User: The target is a SAM domain-containing protein from Glomeraceae.

Target sequence: MSEIIHYDTEELISYLRVHDDLQQLIEEDFDIIRKERITGRSFLKLTEEKLRSYGMKGGPASDLADFVESLREKLGINSR

Starting binder sequence: NEEEEEENEEEKYKVMRQIVKKVKKKAREFKKRLIEEGGDDGGEEEIIKAIRKDLKEELEERELDKVFTDRDIRIMFFAVKIAVAA

Co-folded model of the target and the binder:
Amino acid sequence: MSEIIHYDTEELISYLRVHDDLQQLIEEDFDIIRKERITGRSFLKLTEEKLRSYGMKGGPASDLADFVESLREKLGINSR
Amino acid sequence: NEEEEEENEEEKYKVMRQIVKKVKKKAREFKKRLIEEGGDDGGEEEIIKAIRKDLKEELEERELDKVFTDRDIRIMFFAVKIAVAA
Repeated sequence: MSEIIHYDTEELISYLRVHDDLQQLIEEDFDIIRKERITGRSFLKLTEEKLRSYGMKGGPASDLADFVESLREKLGINSR
Repeated sequence: NEEEEEENEEEKYKVMRQIVKKVKKKAREFKKRLIEEGGDDGGEEEIIKAIRKDLKEELEERELDKVFTDRDIRIMFFAVKIAVAA
């Protein structure tokens, strides 16, 4: 059973695409994730500010940051 | 055929999202029932078993159990498992 911290970039993108609450993301957003070589491990450390600094539009950046925070909470990795 | 590949991939993820959504709903209802019956964190193993069973059944009902790769199935399983984690 794989945990997200072991996902490579394409596995991470596939994981994001199966979530109904993220279906508004478009290929441009996923291309940013590829360009920055974000993996499952680094994904858990993302913030809205980082995503915007990579060139992501504010809407998707906010949606992904919220998803990261929810995921960290469910995994027991609380933000400090 | 990049357009054809993009359309097939989009349809694949649309179906995967439908399956994940349905199995999530079943898992949340099962978890709620376990809590009402006095279960606590001891029910996590039972919830995981139910997710595996329901995911397998959903794939078989749609005749997709041999269409999706093991990787796809693991991704769907993990998406459901995390969504119902307390």

Advisor: Every structure and every change in binding described here is a prediction, not a measurement.

User: What happens to predicted affinity when Glu9Asp + Arg74Leu is introduced into the binder?

Advisor: Predicted affinity falls, so the starting design stays. Glu9, in the binder's first helix, only grazes the target's Arg17, and the shorter Asp makes no lasting contact. In the third helix, Leu74 brushes the target's Ser2 just as Arg did. Elsewhere, the binder's Phe78 leaves the target's Tyr15 while its Ile82 gains the target's Leu71. The peripheral contacts at the substituted positions hardly explain the decline.

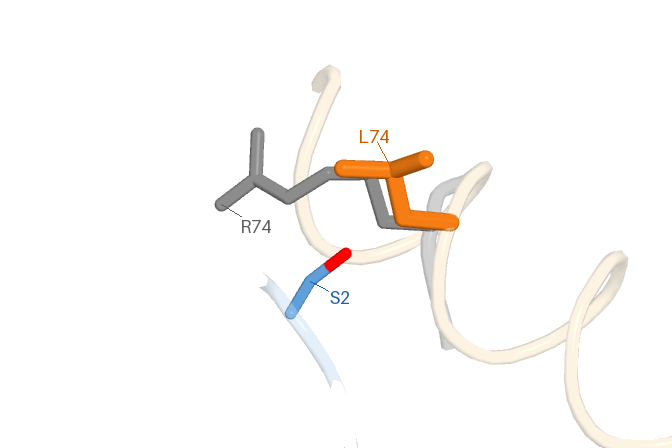
Arg74Leu beside the target's Ser2, with the old side chain gray, the new one orange and target residues blue. In every panel, a dashed line is a polar contact in that particular model; some don't hold up in repeat predictions, and the text doesn't count them.

User: If we make Tyr13Lys + Val20Glu + Ile75Val, do we lose predicted affinity?

Advisor: Yes, predicted affinity falls sharply, and no reliable complex emerges. In the starting design, all three binder residues rest on the target's Val18. Tyr13 also lies against the target's Arg17 and hydrogen-bonds to its Ser14, while Ile75 reaches its Ser14 and Tyr15. Placing two charges beside a hydrophobic patch while trimming Ile75 plausibly undoes that packing.

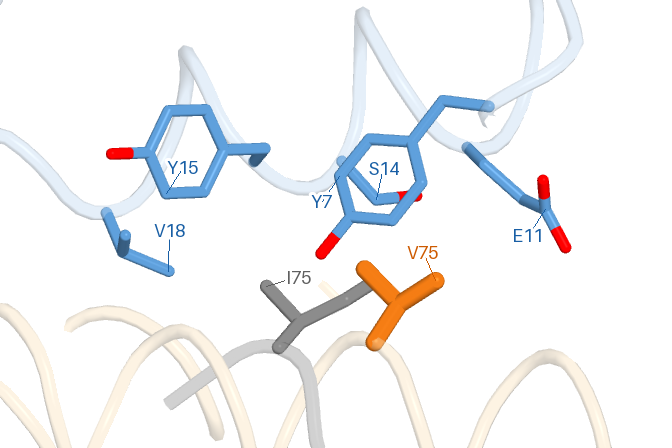
Ile75Val with the target's Tyr7, Glu11, Ser14, Tyr15 and Val18.

User: Describe the predicted binding consequence of Glu9Asp + Tyr13Glu + Arg17Ile.

Advisor: Decline, and a large one. Glu13 forms a salt bridge with the target's Arg17 but gives up the ring's contacts with Ser14 and Val18. Ile17 still touches the target's Val18 and Gln23, yet cannot replace the hydrogen bond from the binder's Arg17 to the backbone of the target's Arg17. Asp9 again has no steady partner. The new charge pair apparently cannot cover these losses.

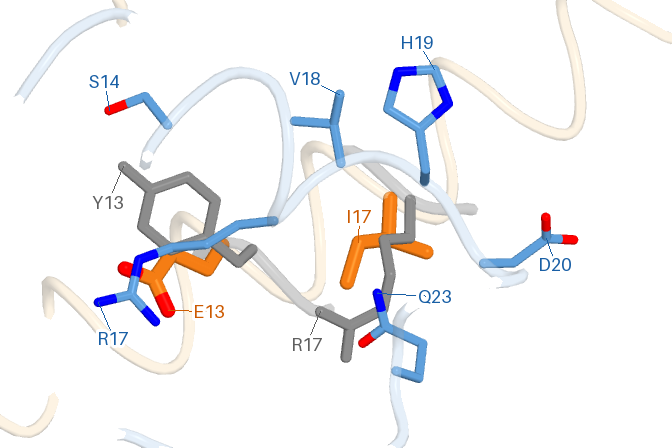
Arg17Ile and Tyr13Glu with the target's Ser14, Arg17, Val18 and Gln23.

User: Does Lys24Leu + Ile82Gln compromise predicted binding relative to the best design so far?

Advisor: Yes, modelled binding suffers badly. Ile82, in the third helix, lies against the target's Lys74 and Leu75, whereas Gln touches only its Leu71. Position 24 goes from skimming the target's His19 to setting a leucine against its charged Asp20. The binder also loses contact between its Ile75 and Val18, and between its Phe78 and Tyr15. A polar amide probably suits the leucine-lined site poorly, though either substitution could contribute.

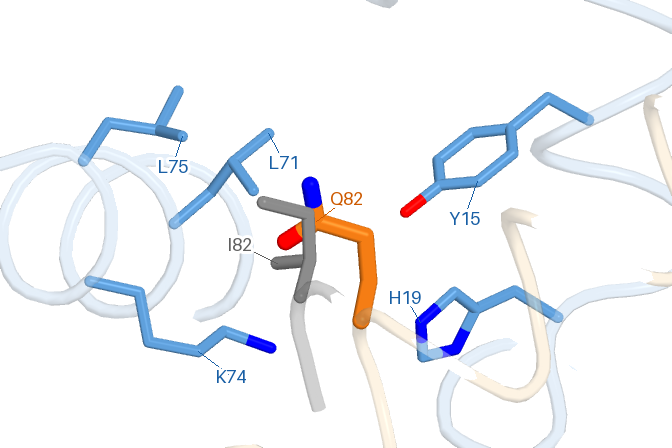
Ile82Gln with the target's Leu71, Lys74 and Leu75.

User: Compare Tyr13Trp + Arg17His + Val20Phe with the best design so far: which is expected to bind more tightly?

Advisor: The best design so far, by a wide predicted margin. Trp13 keeps the target's Ser14 and Arg17 but loses Val18. His17 hydrogen-bonds to the target's Asp20 in place of the backbone and also leaves Val18, as does the binder's Ile75. Phe20 holds Val18 and adds His19, but the new rings seem to fit less well around that valine overall.

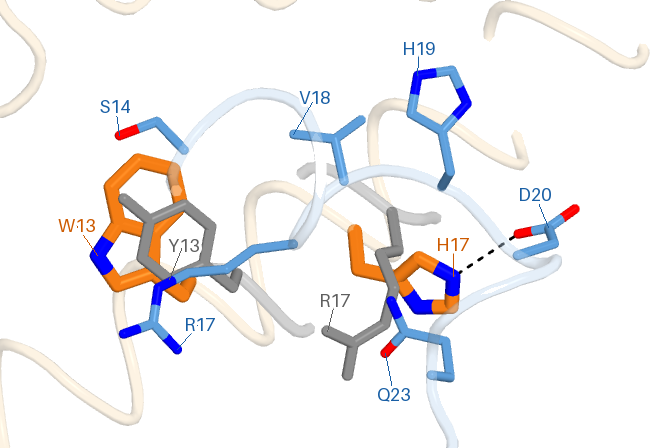
Arg17His and Tyr13Trp with the target's Ser14, Arg17, Val18 and Asp20.

User: Predict the effect of Arg74Thr + Ile75Asn + Ala79Lys on complex formation.

Advisor: Complex formation is predicted to be strongly disfavoured, with no dependable placement of the binder. Arg74 is marginal, but Ile75 and Ala79 both sit against the target's Tyr15. A polar Asn and a long, charged Lys are probably poor replacements for compact hydrocarbon groups on that ring.

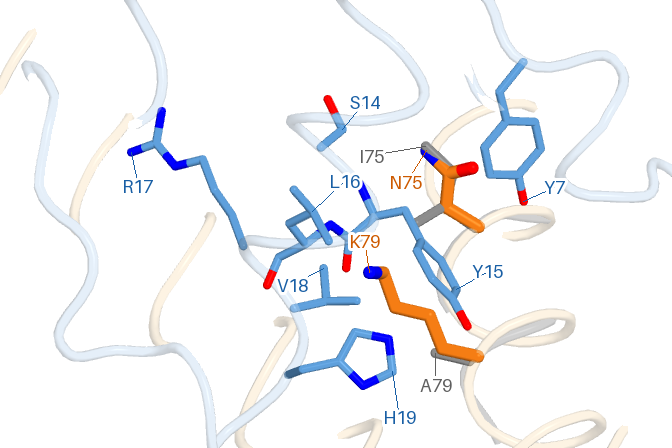
Ile75Asn and Ala79Lys, laid onto the earlier design's pose, near the target's Ser14, Tyr15 and Val18.

User: What happens to predicted affinity with Glu9Met + Ile82Pro?

Advisor: It drops in the prediction. Met9 loses the faint contact with the target's Arg17. Pro82 keeps the target's Lys74 and Leu75 and adds Leu71, but the binder's Tyr13 slips off Val18 and its Phe78 off Tyr15. Proline lacks the backbone NH that a helix uses for hydrogen bonding, so it may distort the third helix.

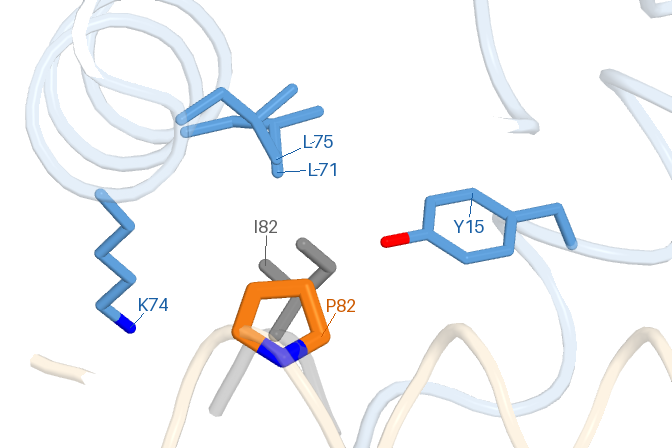
Ile82Pro with the target's Leu71, Lys74 and Leu75.

User: If we make Tyr13Phe + Val20Ile + Ala86Ser, do we lose predicted affinity?

Advisor: No, we gain predicted affinity, and this becomes the best design so far. Phe13 keeps the ring against the target's Ser14, Arg17 and Val18, so the hydroxyl's hydrogen bond looks dispensable. Ile20 offers Val18 a slightly larger hydrophobic group, and the terminal Ser86 just reaches the target's Lys74. The binder's Arg17 trades some packing for a hydrogen bond to Gln23, and its Ile82 gains the target's Leu71. Better hydrophobic fit may be responsible, but no single substitution can be credited.

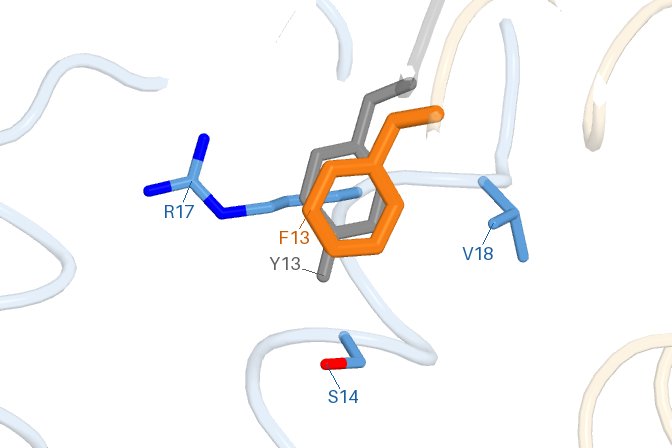
Tyr13Phe with the target's Ser14, Arg17 and Val18.

User: What is the predicted binding consequence of Phe78Trp + Lys81Leu + Ser86Gly?

Advisor: Decline, a steep one. Phe78, in the third helix, spans the target's Glu3, Ile4 and Tyr15. Trp retains only Glu3, suggesting that the larger ring does not settle against the two hydrophobic partners. Leu81 and Gly86 lose light contacts with the target's Met1 and Lys74, respectively, and the binder's Arg17 loses its bond to Gln23.

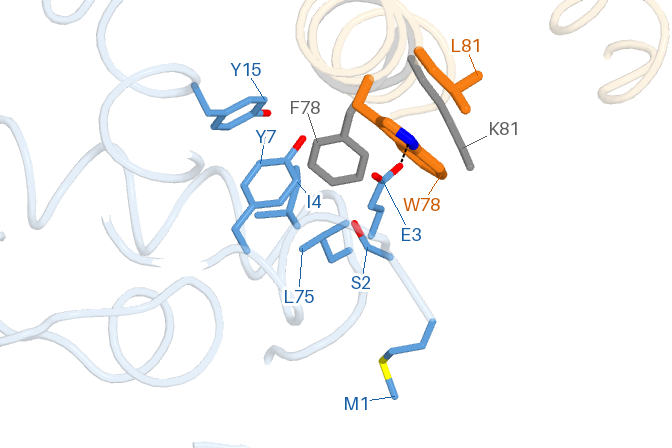
Phe78Trp and Lys81Leu with the target's Met1, Glu3, Ile4 and Tyr15.

User: Does Met16Asp + Ile75Trp compromise predicted binding relative to the best design so far?

Advisor: Yes, severely, and the prediction yields no trustworthy complex. In the best design so far, Met16 in the first helix covers the target's Val18, and Ile75 lies against its Tyr7 and Tyr15. Asp would put a charge on the valine and Trp may crowd the tyrosines; either could be enough.

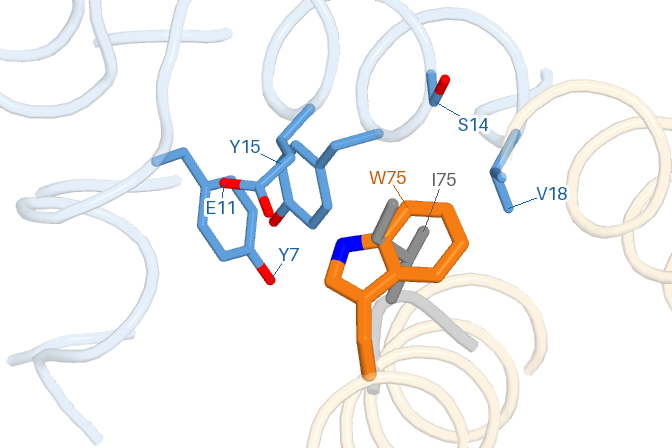
Ile75Trp with the target's Tyr7, Tyr15 and Val18.

User: Which is expected to bind more tightly, Lys21Phe + Phe78Lys or the best design so far?

Advisor: The best design so far is predicted to. Lys21, in the first helix, forms a salt bridge with the target's Asp20, which Phe only brushes. Lys78 still lies along the target's Ile4 and Tyr15, presumably using its hydrocarbon stem, but loses Glu3. The binder's Arg17 also lets go of Gln23. Extra packing by its Ile75 and Ile82 apparently does not compensate.

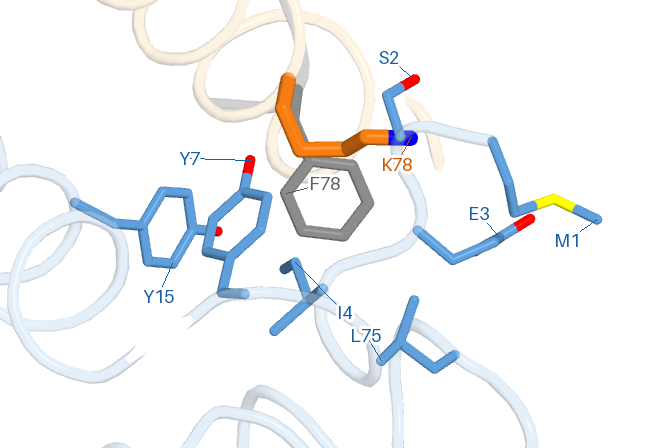
Phe78Lys with the target's Glu3, Ile4 and Tyr15.

User: Predict how Arg17Glu + Glu44Lys + Lys81His affects complex formation.

Advisor: It is predicted to be heavily disfavoured. Glu17 keeps a hydrogen bond to the target's Gln23, but loses the backbone bond and brings a negative charge close to the target's Asp20, a likely repulsion. The binder's Phe13 also comes off Val18. Position 44, in the second helix, has no steady target contact either way, and His81 gives up only a glancing touch on Met1.

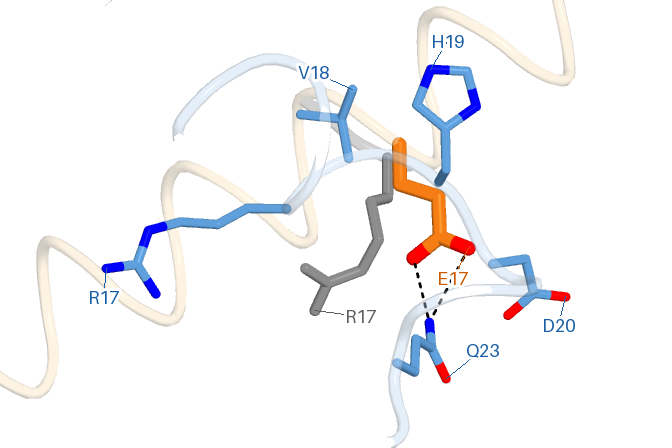
Arg17Glu with the target's Arg17, Val18, Asp20 and Gln23.

User: What happens to predicted affinity when Phe13Trp + Arg17Lys is introduced?

Advisor: Modelled affinity falls a long way. Trp13 again touches the target's Ser14 and Arg17 but misses Val18. Lys17 stays on Val18 and forms a salt bridge with Asp20, yet loses the hydrogen bonds to the target's backbone and Gln23. Arginine's branched tip may supply something that charge alone cannot, although Trp13 could share the blame.

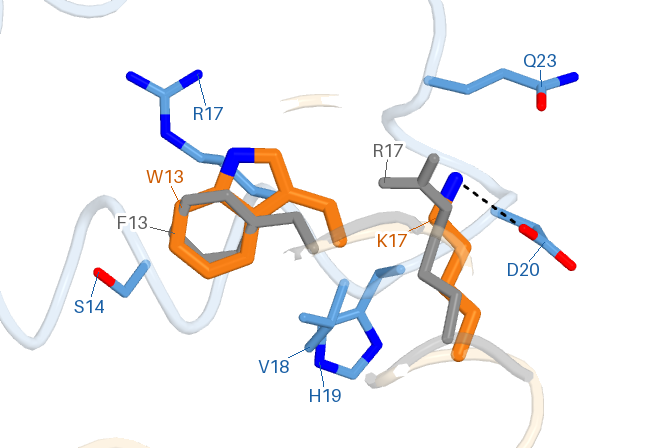
Arg17Lys and Phe13Trp with the target's Arg17, Val18, Asp20 and Gln23.

User: If we make Met16Leu + Glu44Asp + Ile75Gln, do we lose predicted affinity?

Advisor: Yes, a great deal in the prediction, which finds no convincing binding arrangement. Leu16 preserves the hydrophobic character facing the target's Val18, and position 44 is off the interface. Gln75, replacing the isoleucine on the target's Tyr7 and Tyr15, is the likeliest cause, since the earlier variants at that position also lack a reliable complex.

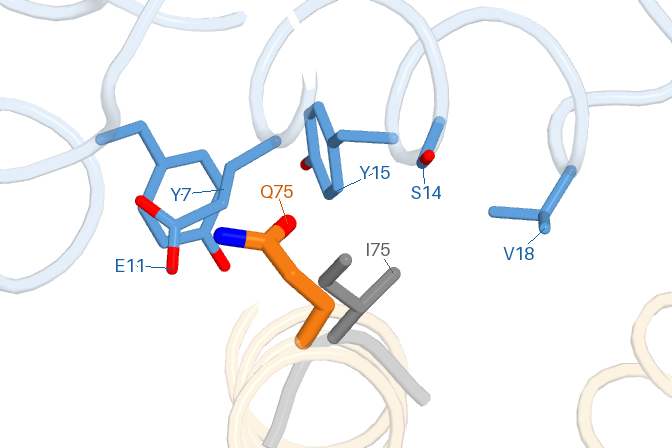
Ile75Gln, laid onto the earlier design's pose, near the target's Tyr7, Tyr15 and Val18.

User: Give the predicted binding consequence of Arg17Thr + Lys21Asp.

Advisor: Decline. The short Thr17 hydrogen-bonds to the backbone of the target's Val18, but loses arginine's packing and its bonds to the target's Arg17 backbone and Gln23. Asp21 turns the salt bridge with the target's Asp20 into a close pair of like charges. Both substitutions remove positive charge near this acidic loop, which probably matters.

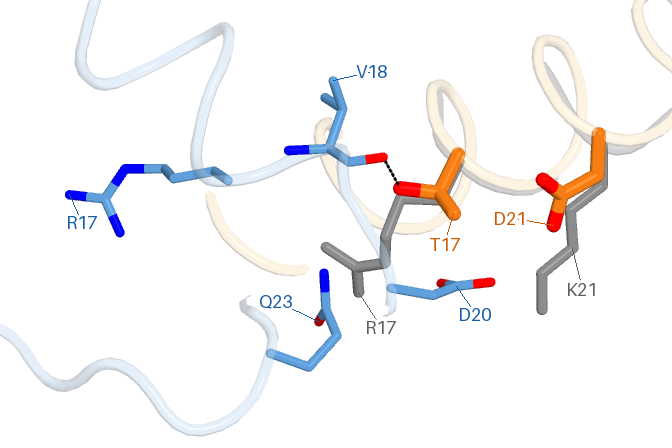
Arg17Thr and Lys21Asp with the target's Arg17, Val18, Asp20 and Gln23.

User: Does Phe13Asp + Ile75Tyr + Phe78Val compromise predicted binding relative to the best design so far?

Advisor: Yes, drastically, leaving no credible modelled complex. Asp13 removes the ring from the target's Val18, Tyr75 adds bulk beside its Tyr7 and Tyr15, and Val78 shrinks the group covering its Ile4 and Tyr15. Hydrophobic packing is probably disturbed on both contacting helices at once.

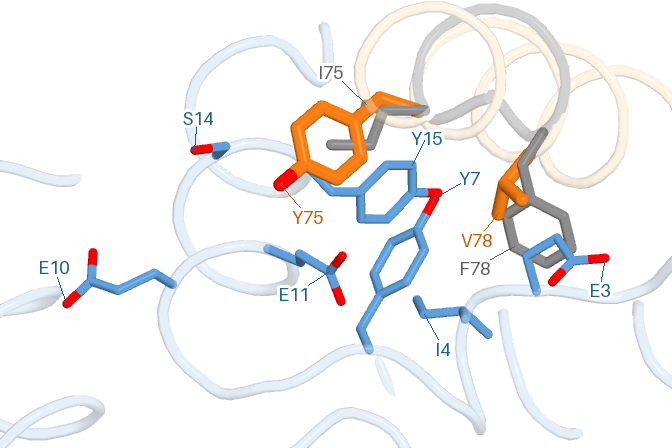
Phe78Val and Ile75Tyr with the target's Ile4, Tyr7 and Tyr15.

User: Compare Ile82Val + Ala83Asp with the best design so far: which is expected to bind more tightly?

Advisor: The variant is predicted to bind more tightly, and both substitutions are kept. Ala83 only grazes the target's Lys74, whereas Asp forms a salt bridge with it. Val82 gives up the target's Leu75 but stays against its Leu71 and Lys74. The binder's Ser86 now rests on that lysine too, and its Ile75 contacts Val18. The charge pair is a plausible source of the gain, though neither substitution appears alone.

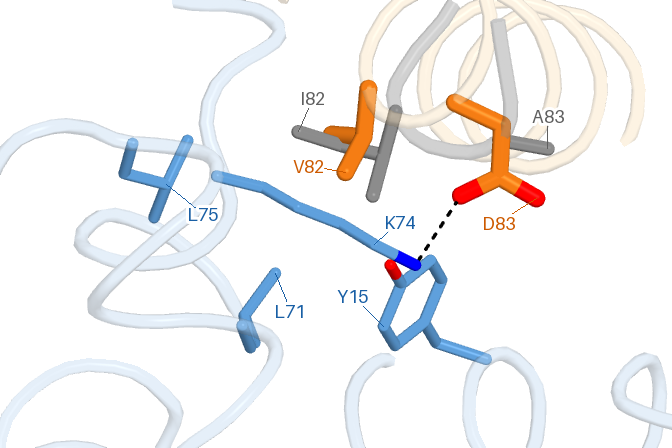
Ile82Val and Ala83Asp with the target's Leu71, Lys74 and Leu75.

User: Which design is best overall, and what does this target want from a binder?

Advisor: The design from that round, carrying Tyr13Phe + Val20Ile + Ile82Val + Ala83Asp + Ala86Ser. It is predicted to bind better than the start, with a confidently modelled interface.

Final binder sequence: NEEEEEENEEEKFKVMRQIIKKVKKKAREFKKRLIEEGGDDGGEEEIIKAIRKDLKEELEERELDKVFTDRDIRIMFFAVKVDVAS

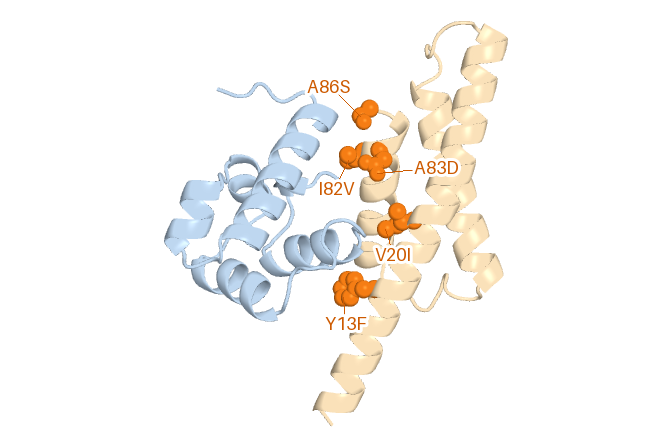
The whole final complex, with the target pale blue, the binder pale orange and side chains that differ from the start as orange spheres.

The predictions favor a hydrophobic centre with well-matched side chain sizes. The binder's Phe13, Met16, Ile20 and Ile75 surround the target's Val18. Ile75 also meets its Tyr7 and Tyr15, Phe78 covers its Ile4 and Tyr15, and Val82 rests on its Leu71.

Around that centre, they favor complementary charges: the binder's Arg17 and Lys21 against the target's Asp20, its Arg71 against Glu11, and its Asp83 against the target's Lys74. Arginine at binder position 17 also hydrogen-bonds to the target's backbone and Gln23.

They argue against replacing the binder's Ile75 or Arg17, and against tryptophan at 13 or 78, charges at 13, 16 or 20, glutamine or proline at 82, and acids facing the target's Asp20. Because the substitutions come in groups, these preferences are inferred from combinations.